# Substitutions in a minibinder against a DUF4258 protein

The target is a bacterial DUF4258 domain-containing protein.

Target sequence: MISTKEVREAIEYGKIIKDYPDDKYGPSCLIYGKTTHGRPIHIHCSYPTRPLIKIITVYEPDPALWINFEIRR

Starting binder: DEERLERKLALLEIALAYRNGEDPDEVYESYREFADEVFEDEDNELSSEVLNTLAYLRAKLAKLLGVDDVPEPAMSDEEFERFIEEVERRR

Computed backbone of the complex, before any changes:
């Protein structure tokens, strides 16, 4: 289980690792963050510098697909 | 937990719409409405199954709508079909 509180904290303290400027419904980005217990998560959302952050997806990155959870293999 | 089952049933409706080839713009609107509801609740807990199914659907819908560069989830087509079968069994 992952709480929406953990997700919003991960957005606030996480790192933007990829940009999607041509997302169909407006620019978005991928954020690498961690849950309260230190589990890596990726959050696809609107840019956190905007006043209204829209969360699109959340998932736990597969280490077979990601180097250090930041760089797509 | 009846609330979690209701959430899975709502997600099932979106998953079936996608699999049945309904209009991808309409399916995406349904996806967006569901995602907004579950993520905007500040005190909500979401299972990996729900999160991975949402990510699978978003990636598939984005490709149908001509967006190539999107996050790709780990959930396989087989895992997606198992989600559908499991939730349908619980109706």
């Amino acid at each position: 289980m992952i709480s929406t509180k953990e997700v919003r904290e991960a957005i606030e303290y996480g790192k933007i690792i990829k940009d999607y400027p041509d997302d169909k419904y407006g620019p978005s980005c991928l954020i690498y963050g961690k849950t309260t217990h230190g589990r890596p998560i990726h959050i696809h959302c609107s840019y956190p510098t905007r006043p209204l952050i829209k969360i699109i997806t959340v998932y736990e990155p597969d280490p077979a697909l990601w180097i250090n959870f930041e760089i797509r293999r | 937990d009846e609330e979690r089952l209701e959430r899975k049933l709502a997600l099932l409706e979106i998953a079936l719409a996608y699999r049945n080839g309904e209009d991808p713009d309409e399916v995406y609107e349904s996806y967006r409405e569901f995602a907004d509801e579950v993520f905007e609740d500040e005190d909500n807990e979401l299972s990996s199954e729900v999160l991975n199914t949402l990510a699978y659907l978003r990636a598939k819908l984005a490709k149908l709508l001509g967006v190539d560069d999107v996050p790709e989830p780990a959930m396989s087509d087989e895992e997606f079909e198992r989600f559908i079968e499991e939730v349908e069994r619980r109706r």

Every structure and outcome here comes from a prediction model, not from an experiment.

## Step 1: Arg4Lys/Ala74Leu

Problem: The binder's loop residue Arg4 rests against target Met1, and Ala74, in another loop, grazes target Asp62. What do lysine and leucine do here?

Solution: They are predicted to be harmless, and the starting design remains the parent sequence, the one that further substitutions build on. Leu74 packs against target Tyr59 and Asp62, but Lys4 only brushes Met1, and binder Ser48 loses its hydrogen bond to target Glu60. Gains and losses may cancel.

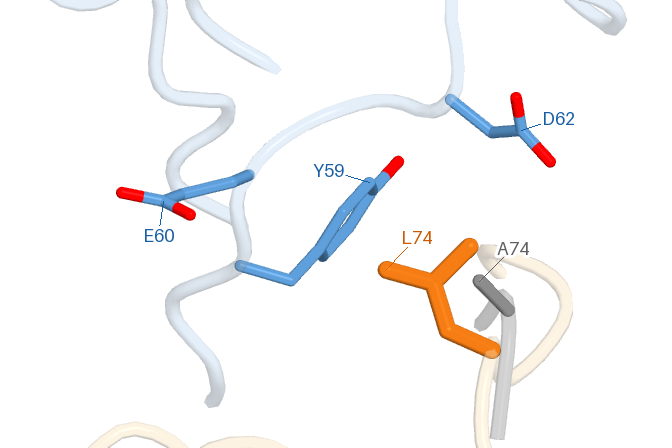
Ala74Leu beside target Tyr59, Glu60 and Asp62, with the old side chain gray, the new one orange and target residues blue. The close-ups each come from a single predicted structure, whose polar contacts are dashed; a bond that most other predictions lack is treated as absent in the text.

## Step 2: Asp25Asn/Asn44Lys

Problem: Asp25, in helix 2, skims target Lys24 and Tyr25, while the loop backbone at Asn44 hydrogen-bonds to target Thr4. Do these side chains matter?

Solution: The variant is about equal by the score and is not kept. Asn25 makes no lasting contact. Lys44 preserves the bonds to Thr4, plausibly because they use its main chain.

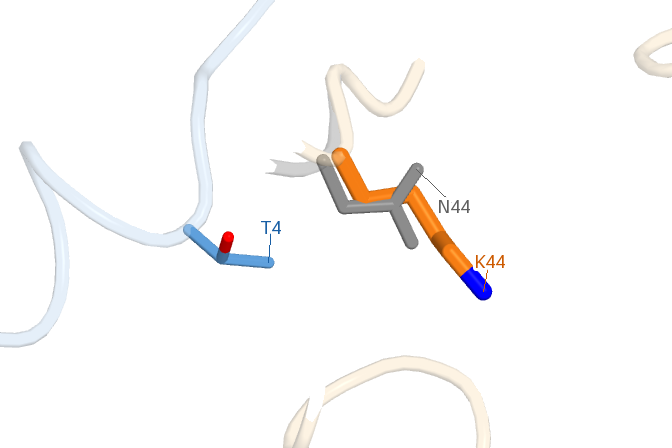
Asn44Lys beside target Thr4.

## Step 3: Glu42Pro/Arg58Asn

Problem: The loop backbone at Glu42 bonds to target Thr4. Arg58, in helix 3, forms a salt bridge with target Asp23 and lies against target Ile56 and Thr57. What follows from replacing both?

Solution: Predicted binding hardly changes, and the parent sequence stays. The short Asn58 gives up the bridge, while Pro42 packs against target Lys5 and bonds to it backbone to backbone, perhaps compensating.

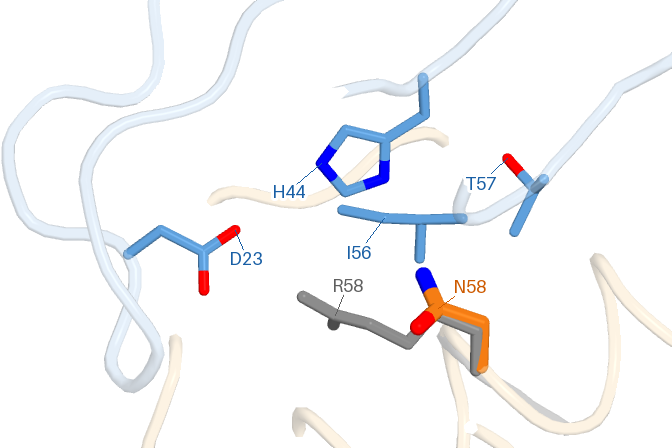
Arg58Asn with target Asp23, His44, Ile56 and Thr57.

## Step 4: Asp36Gly/Glu40Asp

Problem: Asp36 and Glu40, in helix 2, both form salt bridges with target Lys54. What if one side chain is removed and the other shortened?

Solution: The variant is expected to be a much weaker binder and is dropped. It docks differently, with neither position in steady contact. Glu40 loses its bridge at no net cost in step 3, so suspicion falls more on Gly36, which removes a charge and may loosen the helix.

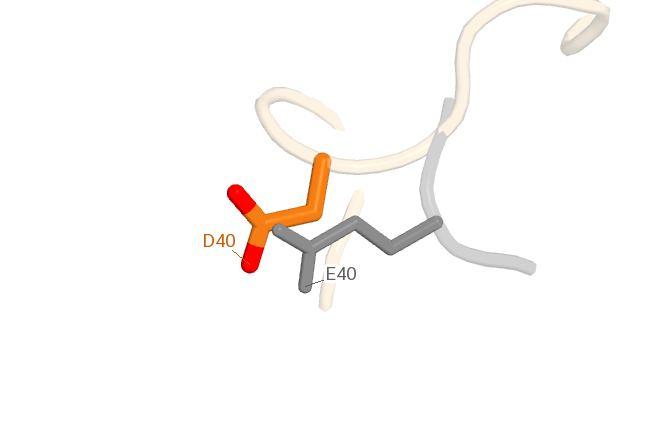
Close-up of Glu40Asp, with no target residue drawn.

## Step 5: Glu42Thr/Asn44Thr

Problem: Glu42 and Asn44 both hold target Thr4 through their backbones. How do two threonines fare in this loop?

Solution: They are predicted to destabilize the complex severely, leaving no reliable placement for the binder, and are discarded. These positions accept proline and lysine, respectively, in earlier steps, so threonine's branching next to the backbone may disfavor the loop's shape.

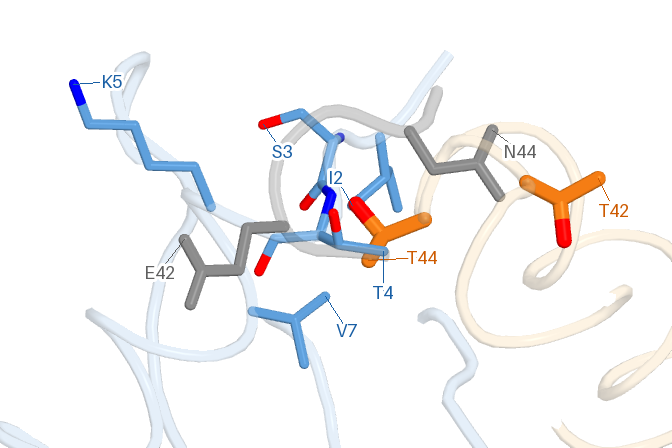
Asn44Thr and Glu42Thr with target Ile2, Ser3, Thr4, Lys5 and Val7.

## Step 6: Arg58Asn/Ala62Arg

Problem: Arg58 pairs with target Asp23, while Ala62, a turn further along helix 3, has no steady partner. What happens when the arginine changes position?

Solution: This design is superior by the score and becomes the parent sequence. Arg62 takes over the salt bridge, Asn58 lightly touches target His44, Ile56 and Thr57, and the backbone of binder Ala55 gains a hydrogen bond to Thr57. Since Asn58 brings no net gain in step 3, the likelier explanation is that arginine reaches Asp23 more comfortably from position 62.

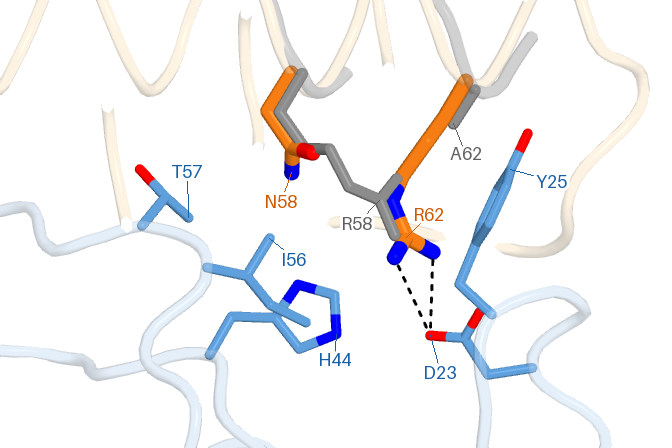
Arg58Asn and Ala62Arg with target Asp23, Tyr25, His44, Ile56 and Thr57.

## Step 7: Glu45Tyr/Ser47Leu

Problem: In the loop before helix 3, Glu45 lies against target Met1 and Ser3, and Ser47 brushes Met1. How do larger, more hydrophobic residues suit this spot?

Solution: They are predicted to be very harmful and are not retained. No dependable binding mode emerges. Either could crowd the target's N-terminus, and Ser47 may also be needed to cap the helix.

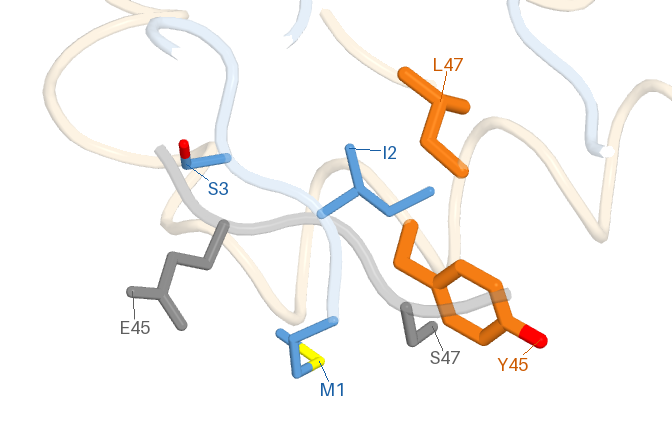
Glu45Tyr and Ser47Leu with target Met1, Ile2 and Ser3.

## Step 8: Tyr31Lys/Glu42Asp

Problem: Tyr31, in helix 2, hydrogen-bonds to the backbone of target Ile56. In the current parent sequence, Glu42 only grazes target Thr4 and Lys5. What do lysine and aspartate change?

Solution: The variant is far inferior by the score and is set aside. The model cannot place it with confidence. A flexible, charged lysine may substitute poorly for an aromatic ring beside the target's strand, although Asp42 could share the blame.

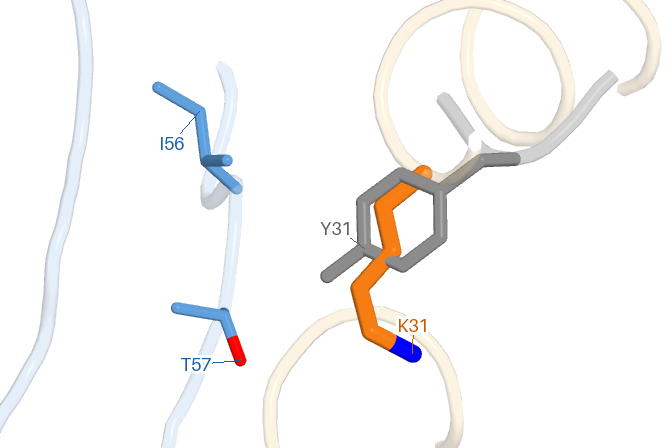
Tyr31Lys with target Ile56 and Thr57.

## Step 9: Ala35Gly/Leu46Ile

Problem: Ala35, in helix 2, lightly touches target Ile55 and Ile56, while loop residue Leu46 pairs its backbone with that of target Ile2. What is the effect of removing one methyl group and moving another?

Solution: The pair is predicted to destabilize the complex greatly and is dropped. The docking becomes uncertain. Glycine may weaken the helix, or isoleucine may fit the loop badly.

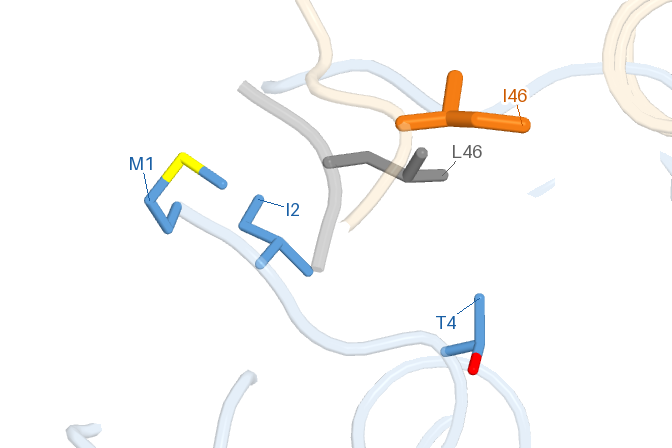
Leu46Ile with target Met1, Ile2 and Thr4.

## Step 10: Arg4Gln/Leu46Ile

Problem: Arg4 now makes only glancing contact with target Met1, and Leu46 bonds to target Ile2. How does isoleucine fare with glutamine as its companion?

Solution: This variant is expected to be a far weaker binder, so the parent sequence stands. Gln4 rests on Met1. Ile46 keeps its backbone bond and presses against target Thr4, while binder Asn44 loses one hydrogen bond to Thr4. Two poor results sharing Ile46 suggest that its branching disturbs this loop.

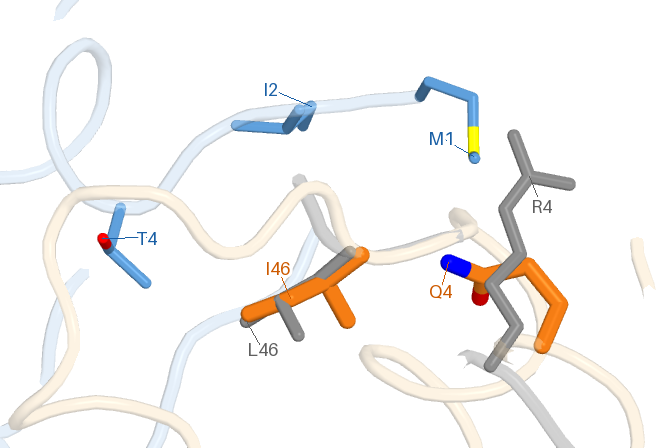
Leu46Ile and Arg4Gln with target Met1, Ile2 and Thr4.

## Step 11: Tyr28Val/Val67Tyr

Problem: Tyr28, in helix 2, leans on target Tyr25, and loop residue Val67 on target Lys24. What if the two trade side chains?

Solution: The swap is predicted to be highly harmful and is rejected. With no trustworthy complex to inspect, the reason is tentative: Val28 may be too short to reach Tyr25, or Tyr67 too bulky for its site.

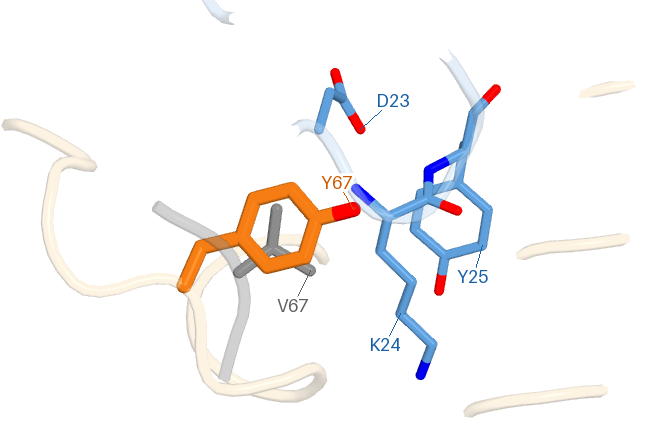
Val67Tyr with target Asp23, Lys24 and Tyr25.

## Step 12: Asp43Gln/Pro71Ile

Problem: Asp43 has no regular target contact, whereas Pro71, in a later loop, nestles against target Leu30 and Tyr59. What do glutamine and isoleucine bring?

Solution: The result is much inferior by the score and is not carried forward. Its position on the target is unresolved. Isoleucine is hydrophobic but lacks the ring that may hold this loop in shape; Asp43 could also have a structural role.

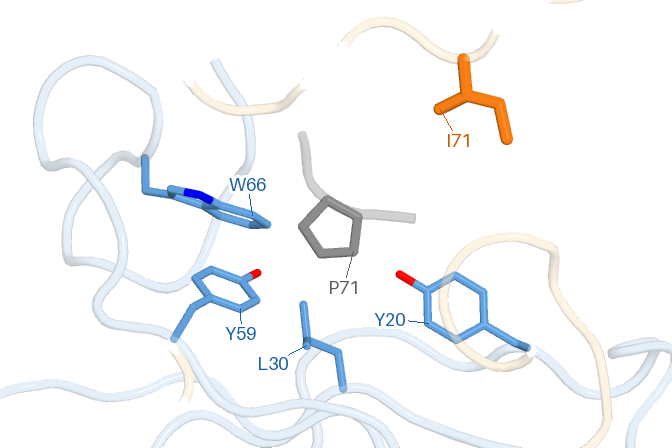
Pro71Ile with target Tyr20, Leu30, Tyr59 and Trp66.

## Step 13: Asp1Ser/Val70Gly

Problem: Asp1, at the binder's N-terminus, has no steady target contact, and loop residue Val70 skims target Tyr20. What comes of making both smaller?

Solution: The design is expected to be a stronger binder and becomes the parent sequence. Ser1 remains unengaged, and Gly70 just brushes target Tyr20 and His44. These contacts do not explain the gain, though glycine might let the loop settle more easily.

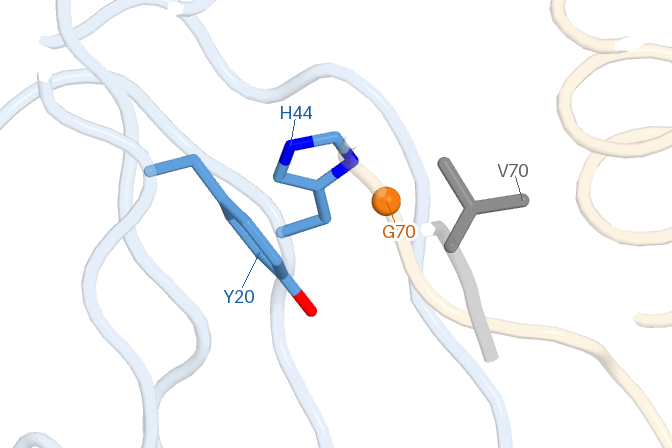
Val70Gly with target Tyr20 and His44.

## Step 14: Tyr28Met/Leu51Ile

Problem: Tyr28 lies against target Tyr25, and Leu51, in helix 3, against target Ile2 and Val58. Are other hydrophobic residues equivalent?

Solution: These two are predicted to destabilize the complex sharply and are discarded. The binder shifts to another arrangement, where neither holds a steady contact. Together with step 11, this suggests that position 28 benefits from an aromatic ring, though neither step isolates it.

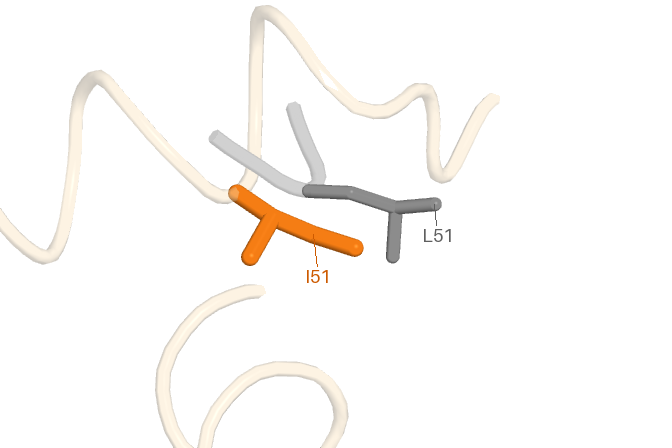
Close-up of Leu51Ile, with no target residue drawn.

## Step 15: Leu51Ile/Ala55Tyr

Problem: Leu51 contacts target Ile2 and Val58. One turn along, Ala55 touches target Tyr59 and bonds through its backbone to target Thr57. How does helix 3 respond to isoleucine and tyrosine?

Solution: The variant is inferior by the score, and the parent sequence is unchanged. Both positions keep their partners, but contacts elsewhere rearrange, and the bond from binder Ser48 to target Glu60 disappears. The added bulk or altered branching may nudge the helix.

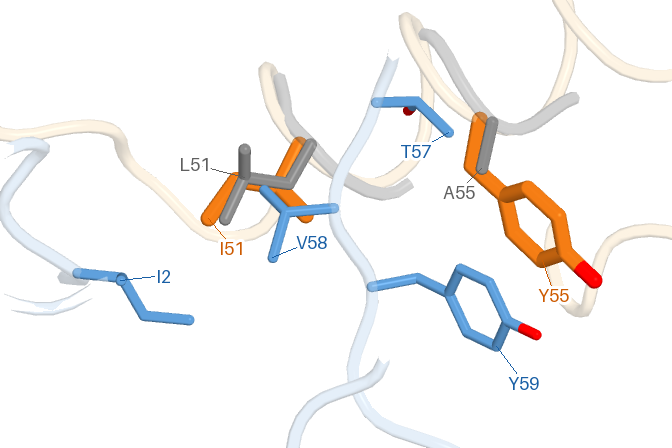
Leu51Ile and Ala55Tyr with target Ile2, Thr57, Val58 and Tyr59.

## Step 16: Ala35Glu/Ala74Pro

Problem: Ala35 grazes target Ile55 and Ile56, and Ala74 now rests on target Asp62. What do glutamate and proline do in their places?

Solution: They are predicted to be helpful, and both join the parent sequence. Glu35 reaches target Thr57, packing against it and forming a hydrogen bond, while Pro74 settles on target Tyr59. Binder Arg32 replaces Tyr31 in bonding to the backbone of target Ile56. The new polar contact, a stiffer loop, or both may account for the gain.

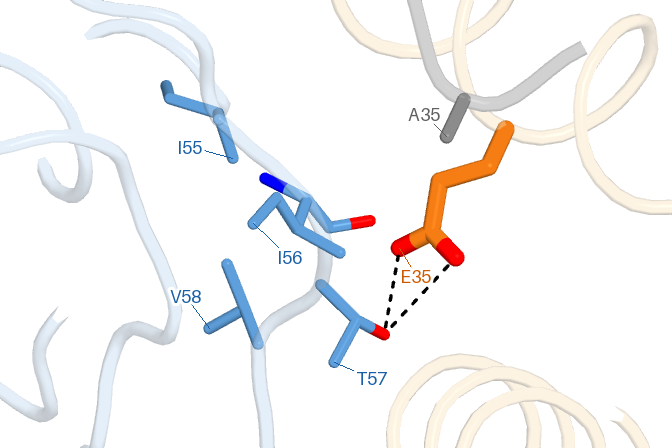
Ala35Glu with target Ile55, Ile56, Thr57 and Val58.

## Step 17: Asp36Glu/Glu42Asn

Problem: Asp36 forms a salt bridge with target Lys54, and the backbone of Glu42 bonds to target Thr4. What happens when the first grows longer and the second loses its charge?

Solution: The variant is expected to be a much weaker binder and is not adopted. Asn42 adds hydrogen bonds to target Lys5 and Arg8, but Glu36 scarcely reaches Lys54, and binder Glu35 loses hold of target Thr57. As in step 4, losing aspartate's bridge may be costly, here despite an unchanged charge at position 36.

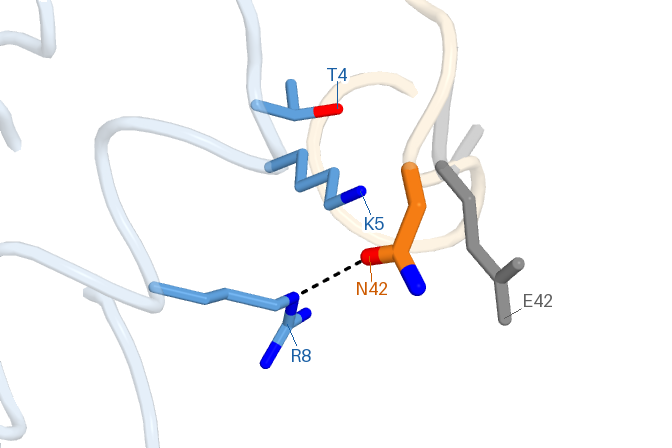
Glu42Asn with target Thr4, Lys5 and Arg8.

## The resulting design

The best design is that of step 16, carrying Asp1Ser/Ala35Glu/Arg58Asn/Ala62Arg/Val70Gly/Ala74Pro. It is far superior to the start by the score, and its interface is modelled with confidence.

Final sequence: SEERLERKLALLEIALAYRNGEDPDEVYESYREFEDEVFEDEDNELSSEVLNTLAYLNAKLRKLLGVDDGPEPPMSDEEFERFIEEVERRR

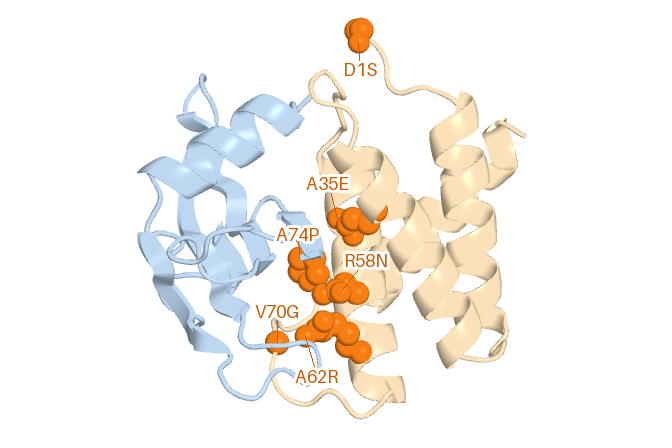
The whole final complex, with the target pale blue, the binder pale orange and side chains that differ from the start as orange spheres.

## What this target wants from a binder

The predictions favor hydrophobic packing surrounded by well-placed polar groups. Binder Phe39 covers target Val7, Ile55 and Val58, Leu51 meets target Ile2 and Val58, and Tyr28 rests on target Tyr25. The binder loop from Asp41 to Leu46 grips target Ile2 and Thr4 through backbone hydrogen bonds.

Among polar groups, the predictions favor a short acid at binder position 36 for target Lys54, glutamate at 35 for target Thr57, and arginine at 62 for target Asp23. In the later loop they favor Gly70, followed by Pro71 against target Tyr20 and His44, and Pro74 against target Tyr59.

They disfavor glycine in helix 2, isoleucine at 46 or 51, threonines at 42 and 44, extra bulk at 45, 47, 55 or 67, and losing the rings at 28, 31 or 71. Because every step changes two residues, each of these single-position preferences remains an inference.